Q: The target is small ribosomal subunit protein bS16: MSVKIRLAQRGKKQSRTFRVVVADSRSPRDGRIIEDIGYYDPHHEPSKVEINIEKAVHWLETGAQPTERAKKLLEISGAWAKWRSEKGEVVSIPQAPPPKVKSKVKETKNEEE

The starting minibinder is: SEKAMYRAFLRLAYRYDDLAERARSRAELLAVRDSFLNESRARFGLEYRYKAEIYFDIVHFKEPGDDDEDDD

Here is the predicted structure of the unmutated complex.
Amino acid sequence: MSVKIRLAQRGKKQSRTFRVVVADSRSPRDGRIIEDIGYYDPHHEPSKVEINIEKAVHWLETGAQPTERAKKLLEISGAWAKWRSEKGEVVSIPQAPPPKVKSKVKETKNEEE
Amino acid sequence: SEKAMYRAFLRLAYRYDDLAERARSRAELLAVRDSFLNESRARFGLEYRYKAEIYFDIVHFKEPGDDDEDDD
Repeated sequence: MSVKIRLAQRGKKQSRTFRVVVADSRSPRDGRIIEDIGYYDPHHEPSKVEINIEKAVHWLETGAQPTERAKKLLEISGAWAKWRSEKGEVVSIPQAPPPKVKSKVKETKNEEE
Repeated sequence: SEKAMYRAFLRLAYRYDDLAERARSRAELLAVRDSFLNESRARFGLEYRYKAEIYFDIVHFKEPGDDDEDDD
């Protein structure tokens, strides 16, 4: 079963809010939402991004695939970083084949090269 | 204050909402996006360029199937 994390919008022009939801990717476009894990309200002052970090990490651990817009919100909330941190540096550990994934790639991109 | 700054940002965002809705091509929409991000950074700082990117992309680049929310 494939599960995705996506946005579901509510409201009208200039008052839209966006729910962050987990849904079954096999369902039709009107498929039922499995769980609501947060929201984005850009019209609150300042904007609100509220993500249930524990729920988000749980679904990511099960292999749920976020859409690009949902991933942006997961990154802002810290849920994405927490999920990556709890996995550790598994993919960055050098292997016998030529390892191209090292932690330095992230650091050099983020650390003013 | 931070509340006042965000309110000013929203007024800017609403102007760019109108421009985005009037865009007649993908190239024009992307140009509107770039202008919004650059102006947000220039007026409010780097943090607001990031906020503008999130706002614009979520509001104006909807993904297929993301508009099925109803209030039944």

Where do they meet?

A: Every structure here is computed, and every binding outcome is inferred from those models rather than measured. The binder's first helix runs along the target's loops at Lys13 to Gln14 and Pro42 to Ser47. Its third helix sets Ile58 against target Leu7, Phe18, Tyr40, Arg69 and Leu73, a largely hydrophobic patch. Its acidic tail reaches target Thr67 to Arg69.

Q: Call the best design so far the template. In the binder's third helix, Asp57 forms a salt bridge with target Lys72 and Ile58 fills that patch, while tail residue Asp68 grazes target Arg29. Are Asp57 to Gln, Ile58 to Tyr and Asp68 to Tyr bad news together?

A: Yes, predicted binding suffers. The mutant has no reliable placement on the target, so its contacts cannot show which replacement is responsible.

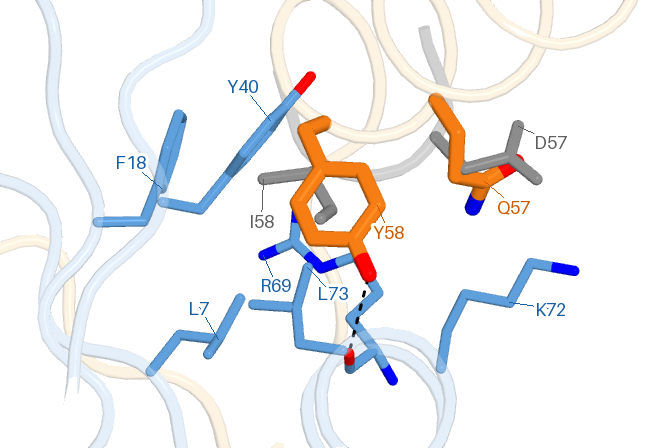
Ile58 to Tyr and Asp57 to Gln, old side chains gray and new orange, with target Phe18, Tyr40 and Lys72 in blue. Throughout, dashed lines are the polar contacts of just the one model drawn; the text counts only contacts that most of the models share.

Q: The tail's Asp66 pairs with target Arg69. Does Asp66 to Glu compromise binding?

A: No, it's a predicted improvement, and it enters the template. Glu66 keeps the salt bridge, touches target Arg6, and hydrogen bonds to target Thr67 and the Leu7 backbone, while binder Glu63 loses its bond to Thr67. The extra methylene probably lets the same charge reach more partners.

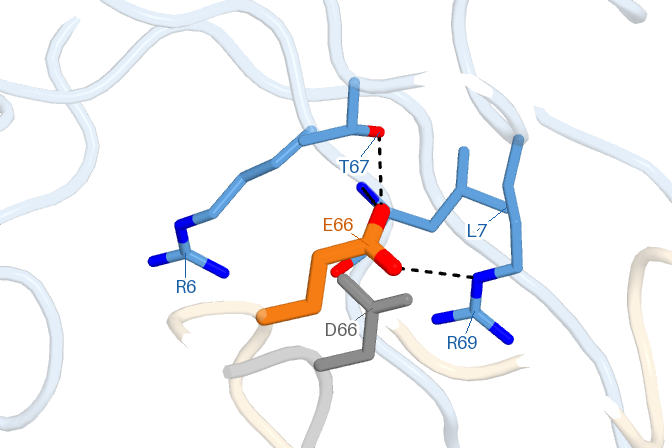
Asp66 to Glu, with target Arg6, Leu7, Thr67 and Arg69.

Q: Is Ile58 to Phe, in the target's hydrophobic patch, an upgrade?

A: No, it's a predicted downgrade. Phe58 touches the same residues, but binder Asp57 loses target Lys72 and binder Lys62 loses target Arg69. The bulkier ring may push its neighbours out of position.

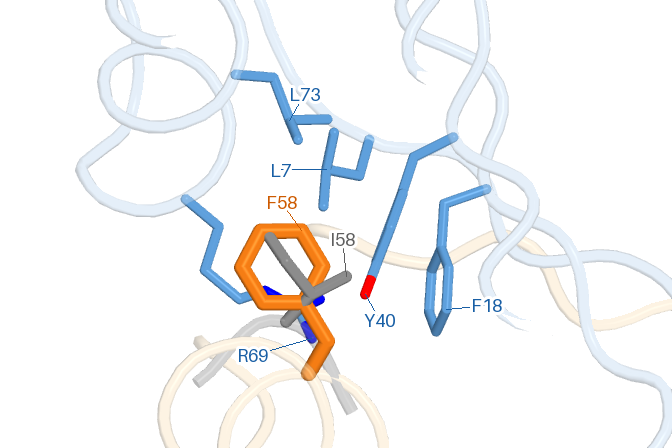
Ile58 to Phe, with target Leu7, Phe18, Tyr40 and Leu73.

Q: Binder Tyr6, in the first helix, lies along the target's Pro42 loop and hydrogen bonds to its backbone. Binder Val59 touches target Phe18. Where does Tyr6 to Thr with Val59 to Ser stand?

A: Behind the template, as modelled. The binder sits differently, and both new residues only skim the target. Shrinking two side chains probably sacrifices packing, though their effects can't be separated.

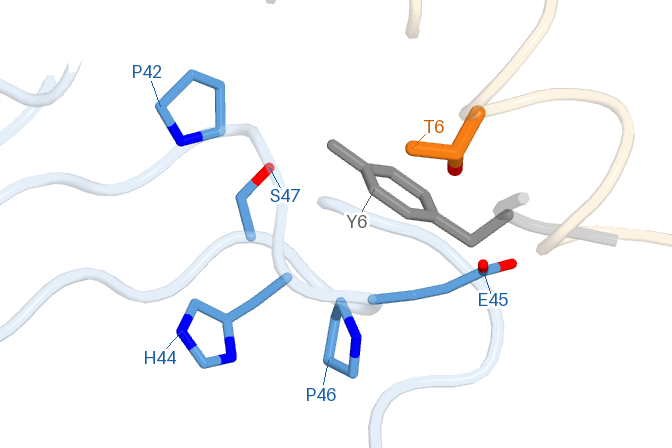
Tyr6 to Thr, with target Pro42, His44 and Glu45.

Q: Could Tyr6 to Leu, against that same loop, give a tighter hold?

A: Yes, a tighter hold is predicted, and Leu6 is carried forward. It rests on target His44 and Glu45 without the hydrogen bond. Two salt bridges disappear elsewhere, while binder Tyr14 gains a bond to the target's Gln14 backbone. A medium-sized nonpolar side chain may let the helix settle better.

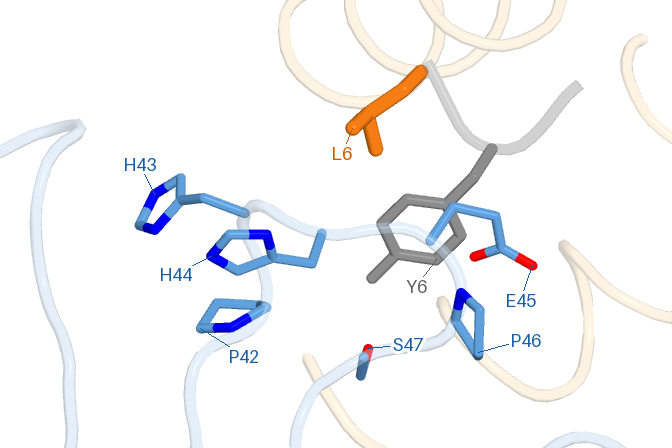
Tyr6 to Leu, with the target loop from Pro42 to Ser47.

Q: The third helix's Ile54 touches target Tyr40 and Ile76. Is Ile54 to Trp bad news?

A: Yes, binding is expected to suffer. Trp54 leaves Tyr40 and lies against target Lys72, Leu73 and Ile76, while binder Ile58 loses target Leu7 and Arg69. The large indole seems to crowd its neighbour.

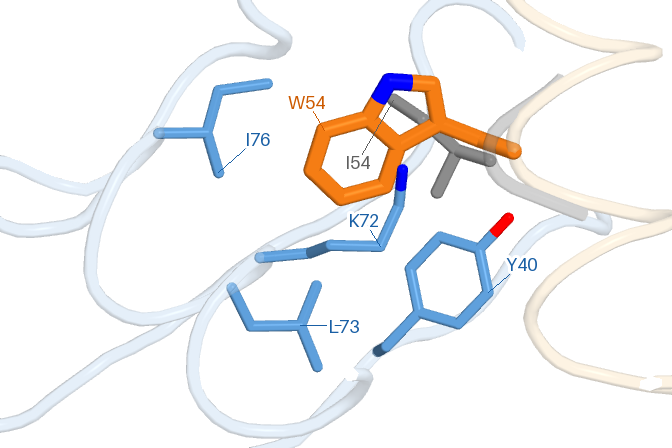
Ile54 to Trp, with target Tyr40, Lys72, Leu73 and Ile76.

Q: The first helix's Tyr14 hydrogen bonds to target His43 and the Gln14 backbone. Does Tyr14 to His compromise binding?

A: No, it roughly matches the template in the predictions, and Tyr14 stays. His14 loses both bonds but still touches target Gln14, suggesting those bonds add little.

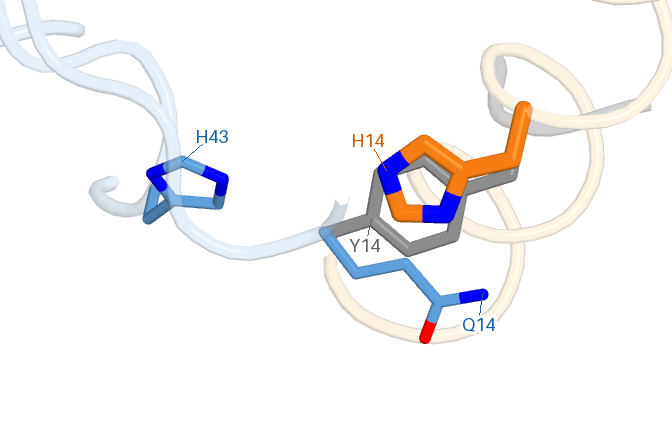
Tyr14 to His, with target Gln14 and His43.

Q: In the third helix, Glu47 sits near the like charge of target Glu45, and Tyr55 rests on target Pro42, its backbone bonded to target Tyr40. Is Glu47 to Asp with Tyr55 to Arg an upgrade?

A: No, it's a large predicted downgrade. Asp47 has no stable contact, and Arg55 bonds to the Pro42 backbone instead of Tyr40. Binder Lys51 loses its hydrogen bonds to target Pro42, His44 and Ser47. That disruption may be the cost, but neither replacement is isolated.

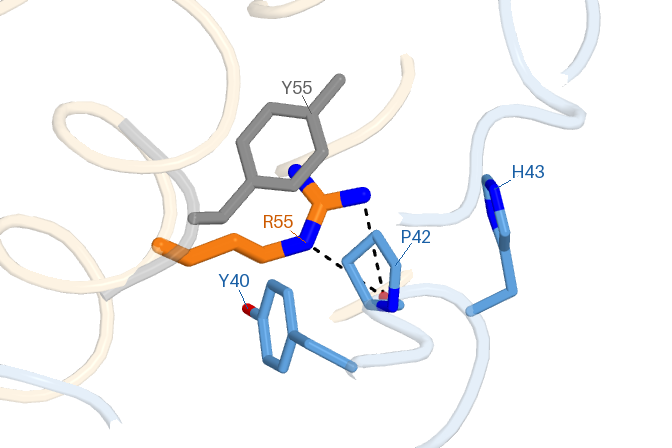
Tyr55 to Arg, with target Tyr40, Pro42 and His43.

Q: In the tail, Phe61 brushes target Arg69, Asp68 has no lasting partner, and Asp72 grazes target Arg10. Where does the mutant with Phe61 to Met, Asp68 to His and Asp72 to Gln stand?

A: Ahead in predicted binding, so all three join the template. Met61 only brushes Arg69, the other two hold nothing steadily, and binder Glu63 and Glu66 lose some contacts. The interface doesn't explain this gain.

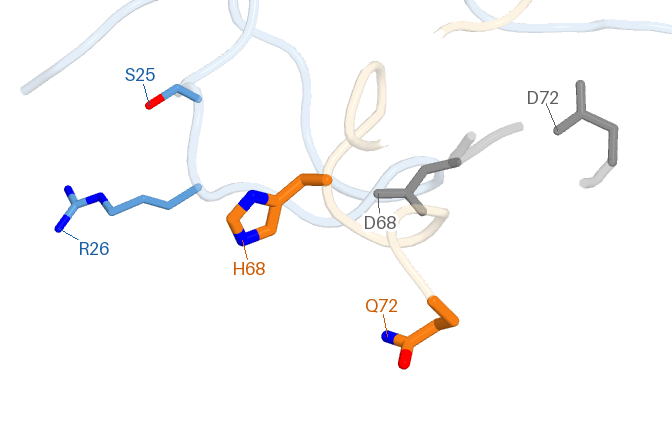
Asp68 to His and Asp72 to Gln near target Ser25 and Arg26, with the old binder overlaid on the new pose.

Q: Binder Leu6 lies against target His44 and Glu45. Could Leu6 to His tighten the hold?

A: No, the modelled hold is far looser. His6 hydrogen bonds to target Pro42, His44 and Ser47, but the binder shifts and its Lys51 and Tyr14 each lose a bond to the target's backbone. Histidine may compete for partners that Lys51 already serves.

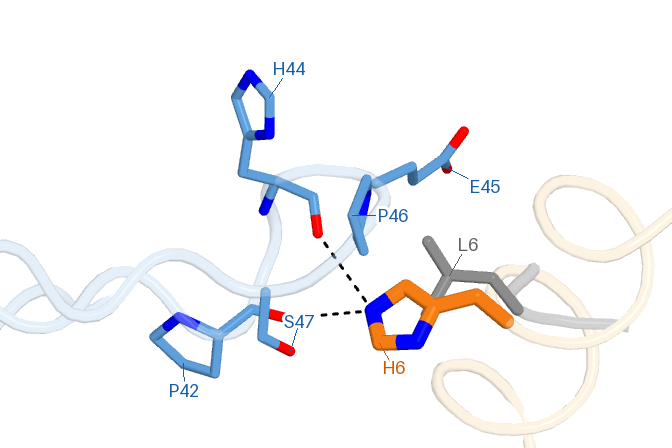
Leu6 to His near target Pro42, His44 and Ser47, with the old binder overlaid on the new pose.

Q: Take Leu6 to Gln at that loop, Tyr14 to Ser beside target Gln14 and His43, and Gly65 to Gln at a tail position with no regular partner. Bad news?

A: Yes, predicted binding suffers badly. Gln6 touches only target Glu45, Ser14 and Gln65 find no stable contact, and the binder shifts, again losing Lys51 bonds. This fits a preference for leucine at position 6, without isolating it.

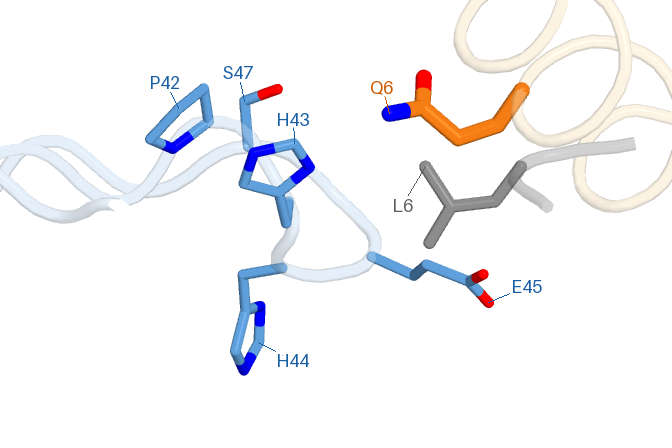
Leu6 to Gln, with target Pro42, His44 and Glu45.

Q: Binder Tyr14 bonds to target Gln14 and His43, Asp57 pairs with target Lys72, and Glu63 lies against the like-charged target Glu68. Do Tyr14 to Glu, Asp57 to Met and Glu63 to Ser compromise binding?

A: No, computed binding is about equal, and the template stands. Glu14 bonds to target Gln14, Met57 touches Lys72 without a salt bridge, and Ser63 disengages. Relief from repulsion might offset the lost attraction.

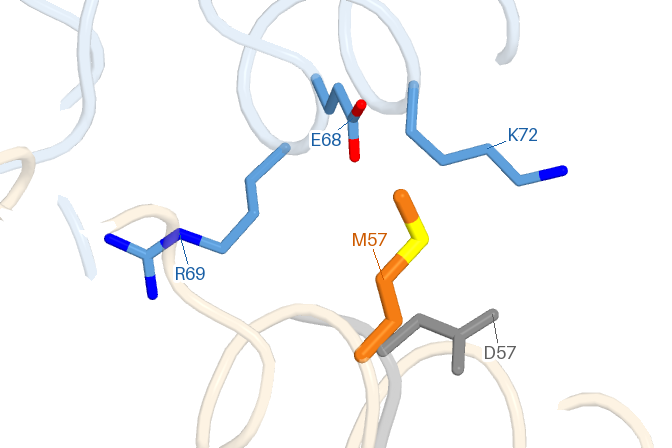
Asp57 to Met, with target Glu68, Arg69 and Lys72.

Q: Binder Leu10, Lys62 and Glu69 touch target His43, Arg69 and Arg29, respectively. Is combining Leu10 to Ile, Lys62 to Ala and Glu69 to Trp an upgrade?

A: No, it's a steep downgrade in the models. Ile10 and Ala62 keep their partners, Trp69 moves onto target Leu7, Gln9, Phe18 and Arg69, and salt bridges form with target Lys13. These added contacts leave the loss unexplained.

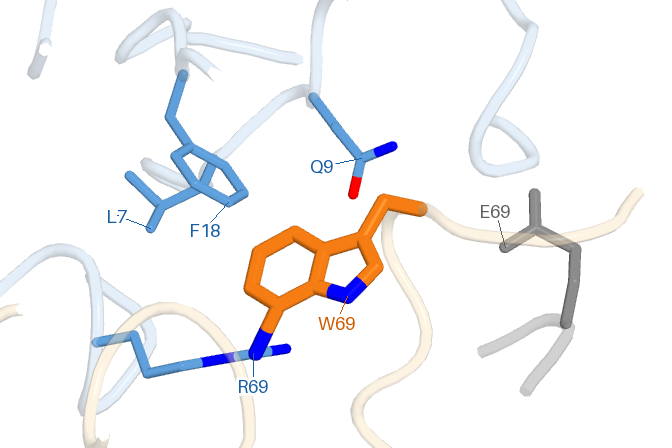
Glu69 to Trp near target Leu7, Gln9, Phe18 and Arg69, with the old binder overlaid on the new pose.

Q: Returning to binder Tyr14 and its bonds to target Gln14 and His43, where does Tyr14 to Gln stand?

A: About level in predicted binding, so it isn't kept. It touches target Gln14 without either bond, and a shift brings binder Tyr50 against target Pro99. Position 14 again appears tolerant.

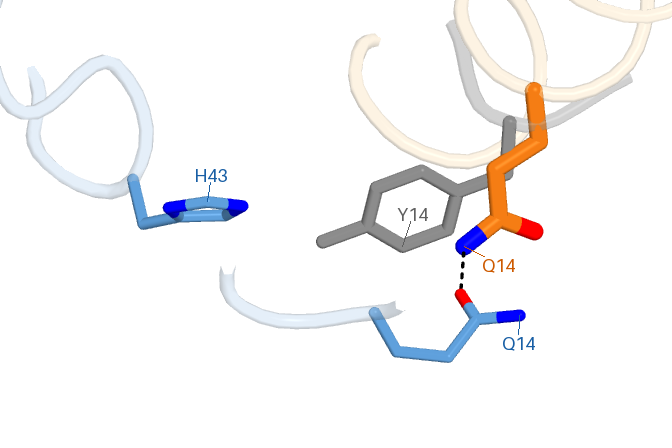
Tyr14 to Gln, with target Gln14 and His43.

Q: The tail's Glu69 leans on target Arg29. Could Glu69 to Thr give a tighter hold?

A: No, the expected hold stays similar, and the template is unchanged. Thr69 touches target Pro28 instead, apparently trading one peripheral contact for another.

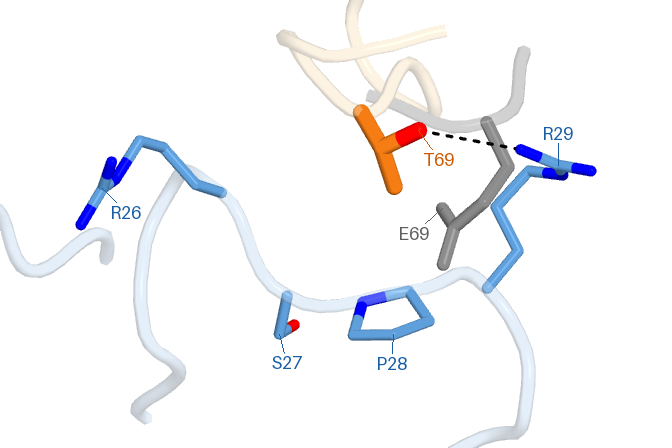
Glu69 to Thr near target Pro28 and Arg29, with the old binder overlaid on the new pose.

Q: In the tail, Lys62 touches target Arg69, Glu63 touches target Glu68, and Glu66 holds target Thr67 and Arg69. Are Lys62 to Arg, Glu63 to Asp and Glu66 to Asp bad news?

A: Yes, modelled binding suffers. Asp63 gains a bond to the Glu68 backbone, but Arg62 hardly reaches Arg69, and Asp66 loses both hydrogen bond and salt bridge. The shorter reach at 66 probably contributes, given the earlier single replacement there.

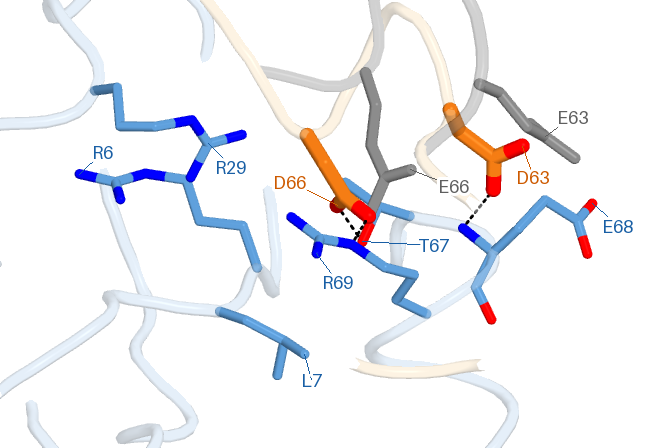
Glu66 to Asp and Glu63 to Asp, with target Thr67, Glu68 and Arg69.

Q: Binder Tyr48 touches target Glu45, Ile54 touches target Tyr40 and Ile76, and Glu66 holds target Thr67 and Arg69. Do Tyr48 to Arg, Ile54 to Met and Glu66 to Lys compromise binding?

A: Yes, they're predicted to. Arg48 gains a salt bridge with Glu45 and Met54 keeps its partners, but Lys66 lets go and the binder shifts. A positive charge facing target Arg69 is a plausible cause.

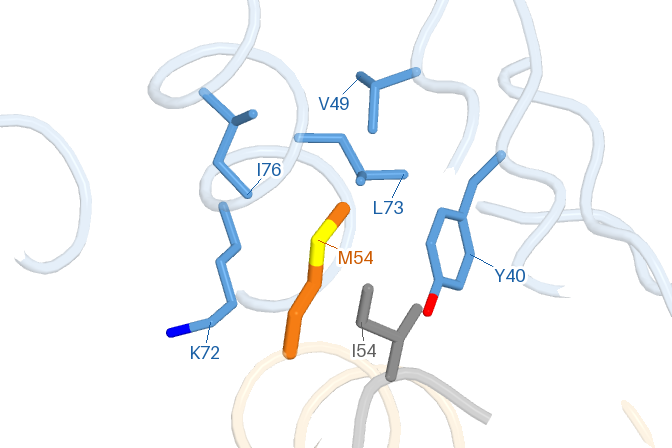
Ile54 to Met, with target Tyr40 and Ile76.

Q: Binder Glu47 faces the negative charge of target Glu45, and Val59 rests on target Phe18. Is Glu47 to Arg with Val59 to Met an upgrade?

A: Yes, it's a predicted upgrade, and both enter the template. Arg47 turns a likely repulsion into a salt bridge, while the longer Met59 reaches target Arg16 as well as Phe18. Binder Asp18 also pairs with target Lys13. Either replacement, or both, could supply the gain.

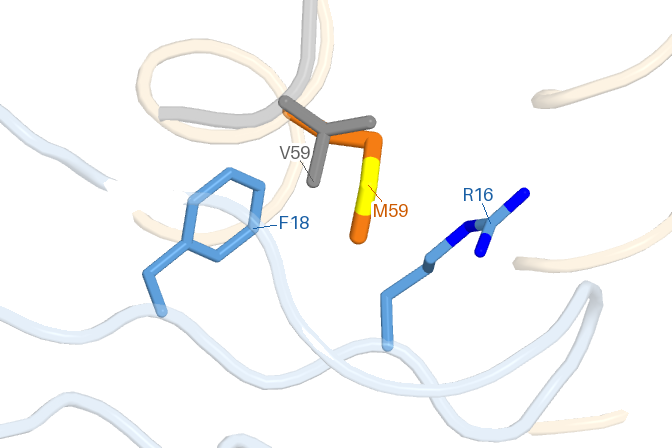
Val59 to Met, with target Arg16 and Phe18.

Q: Binder Asp18 and Asp71 form salt bridges with target Lys13 and Arg29, respectively, and Tyr55 meets target Tyr40 and Pro42. Where does the mutant with Asp18 to Met, Tyr55 to Phe and Asp71 to Glu stand?

A: Behind the template, by prediction. Phe55 preserves the tyrosine's contacts, but Met18 and Glu71 lose their partners. Those missing salt bridges may outweigh a new one between binder Glu21 and target Arg16.

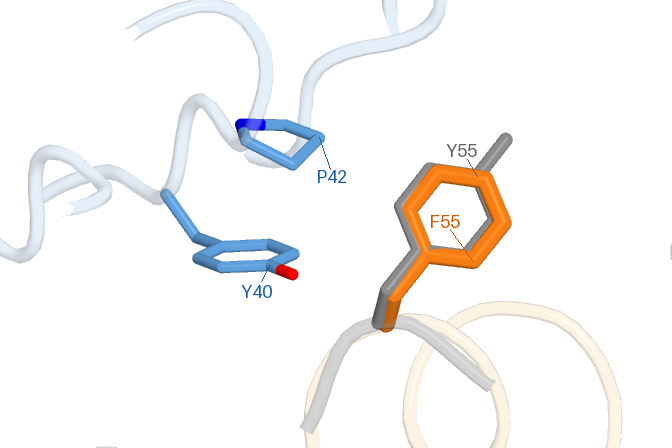
Tyr55 to Phe, with target Tyr40 and Pro42.

Q: Which design is best overall?

A: The one carrying Tyr6 to Leu, Glu47 to Arg, Val59 to Met, Phe61 to Met, Asp66 to Glu, Asp68 to His and Asp72 to Gln. It is predicted to bind far better than the start, with a confidently modelled interface: SEKAMLRAFLRLAYRYDDLAERARSRAELLAVRDSFLNESRARFGLRYRYKAEIYFDIMHMKEPGEDHEDDQ

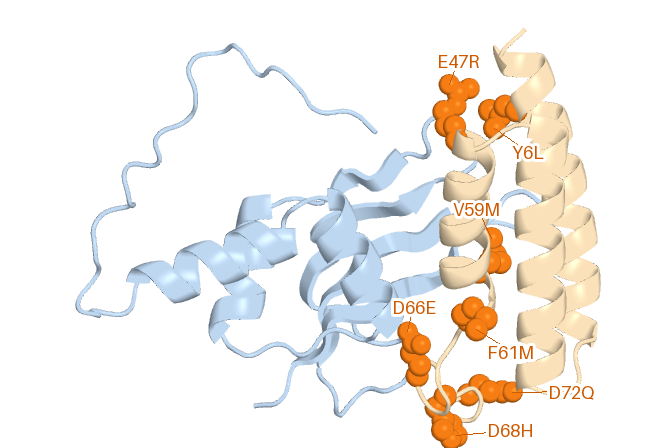
The final complex, target pale blue and binder pale orange, with side chains that differ from the start as orange spheres.

Q: What does this target want from a binder?

A: The predictions favor moderately sized nonpolar side chains: Ile54 and Ile58 at the target's hydrophobic patch, and Leu6 against target His44 and Glu45. Binder Lys51 and Tyr55 hold the target's Pro42 region, and Arg47 and Met59 are favored as a pair, offering positive charge to target Glu45 and longer reach beside target Phe18. Position 66 does best with glutamate, long enough to bond to both target Thr67 and Arg69. Acids facing target Lys13 and Arg29 may help too, while position 14 tolerates histidine or glutamine.

The predictions disfavor bulky aromatics at 54 and 58, polar replacements for Leu6, and changes that pull Lys51 off the target's loop, even when the new side chain makes hydrogen bonds of its own.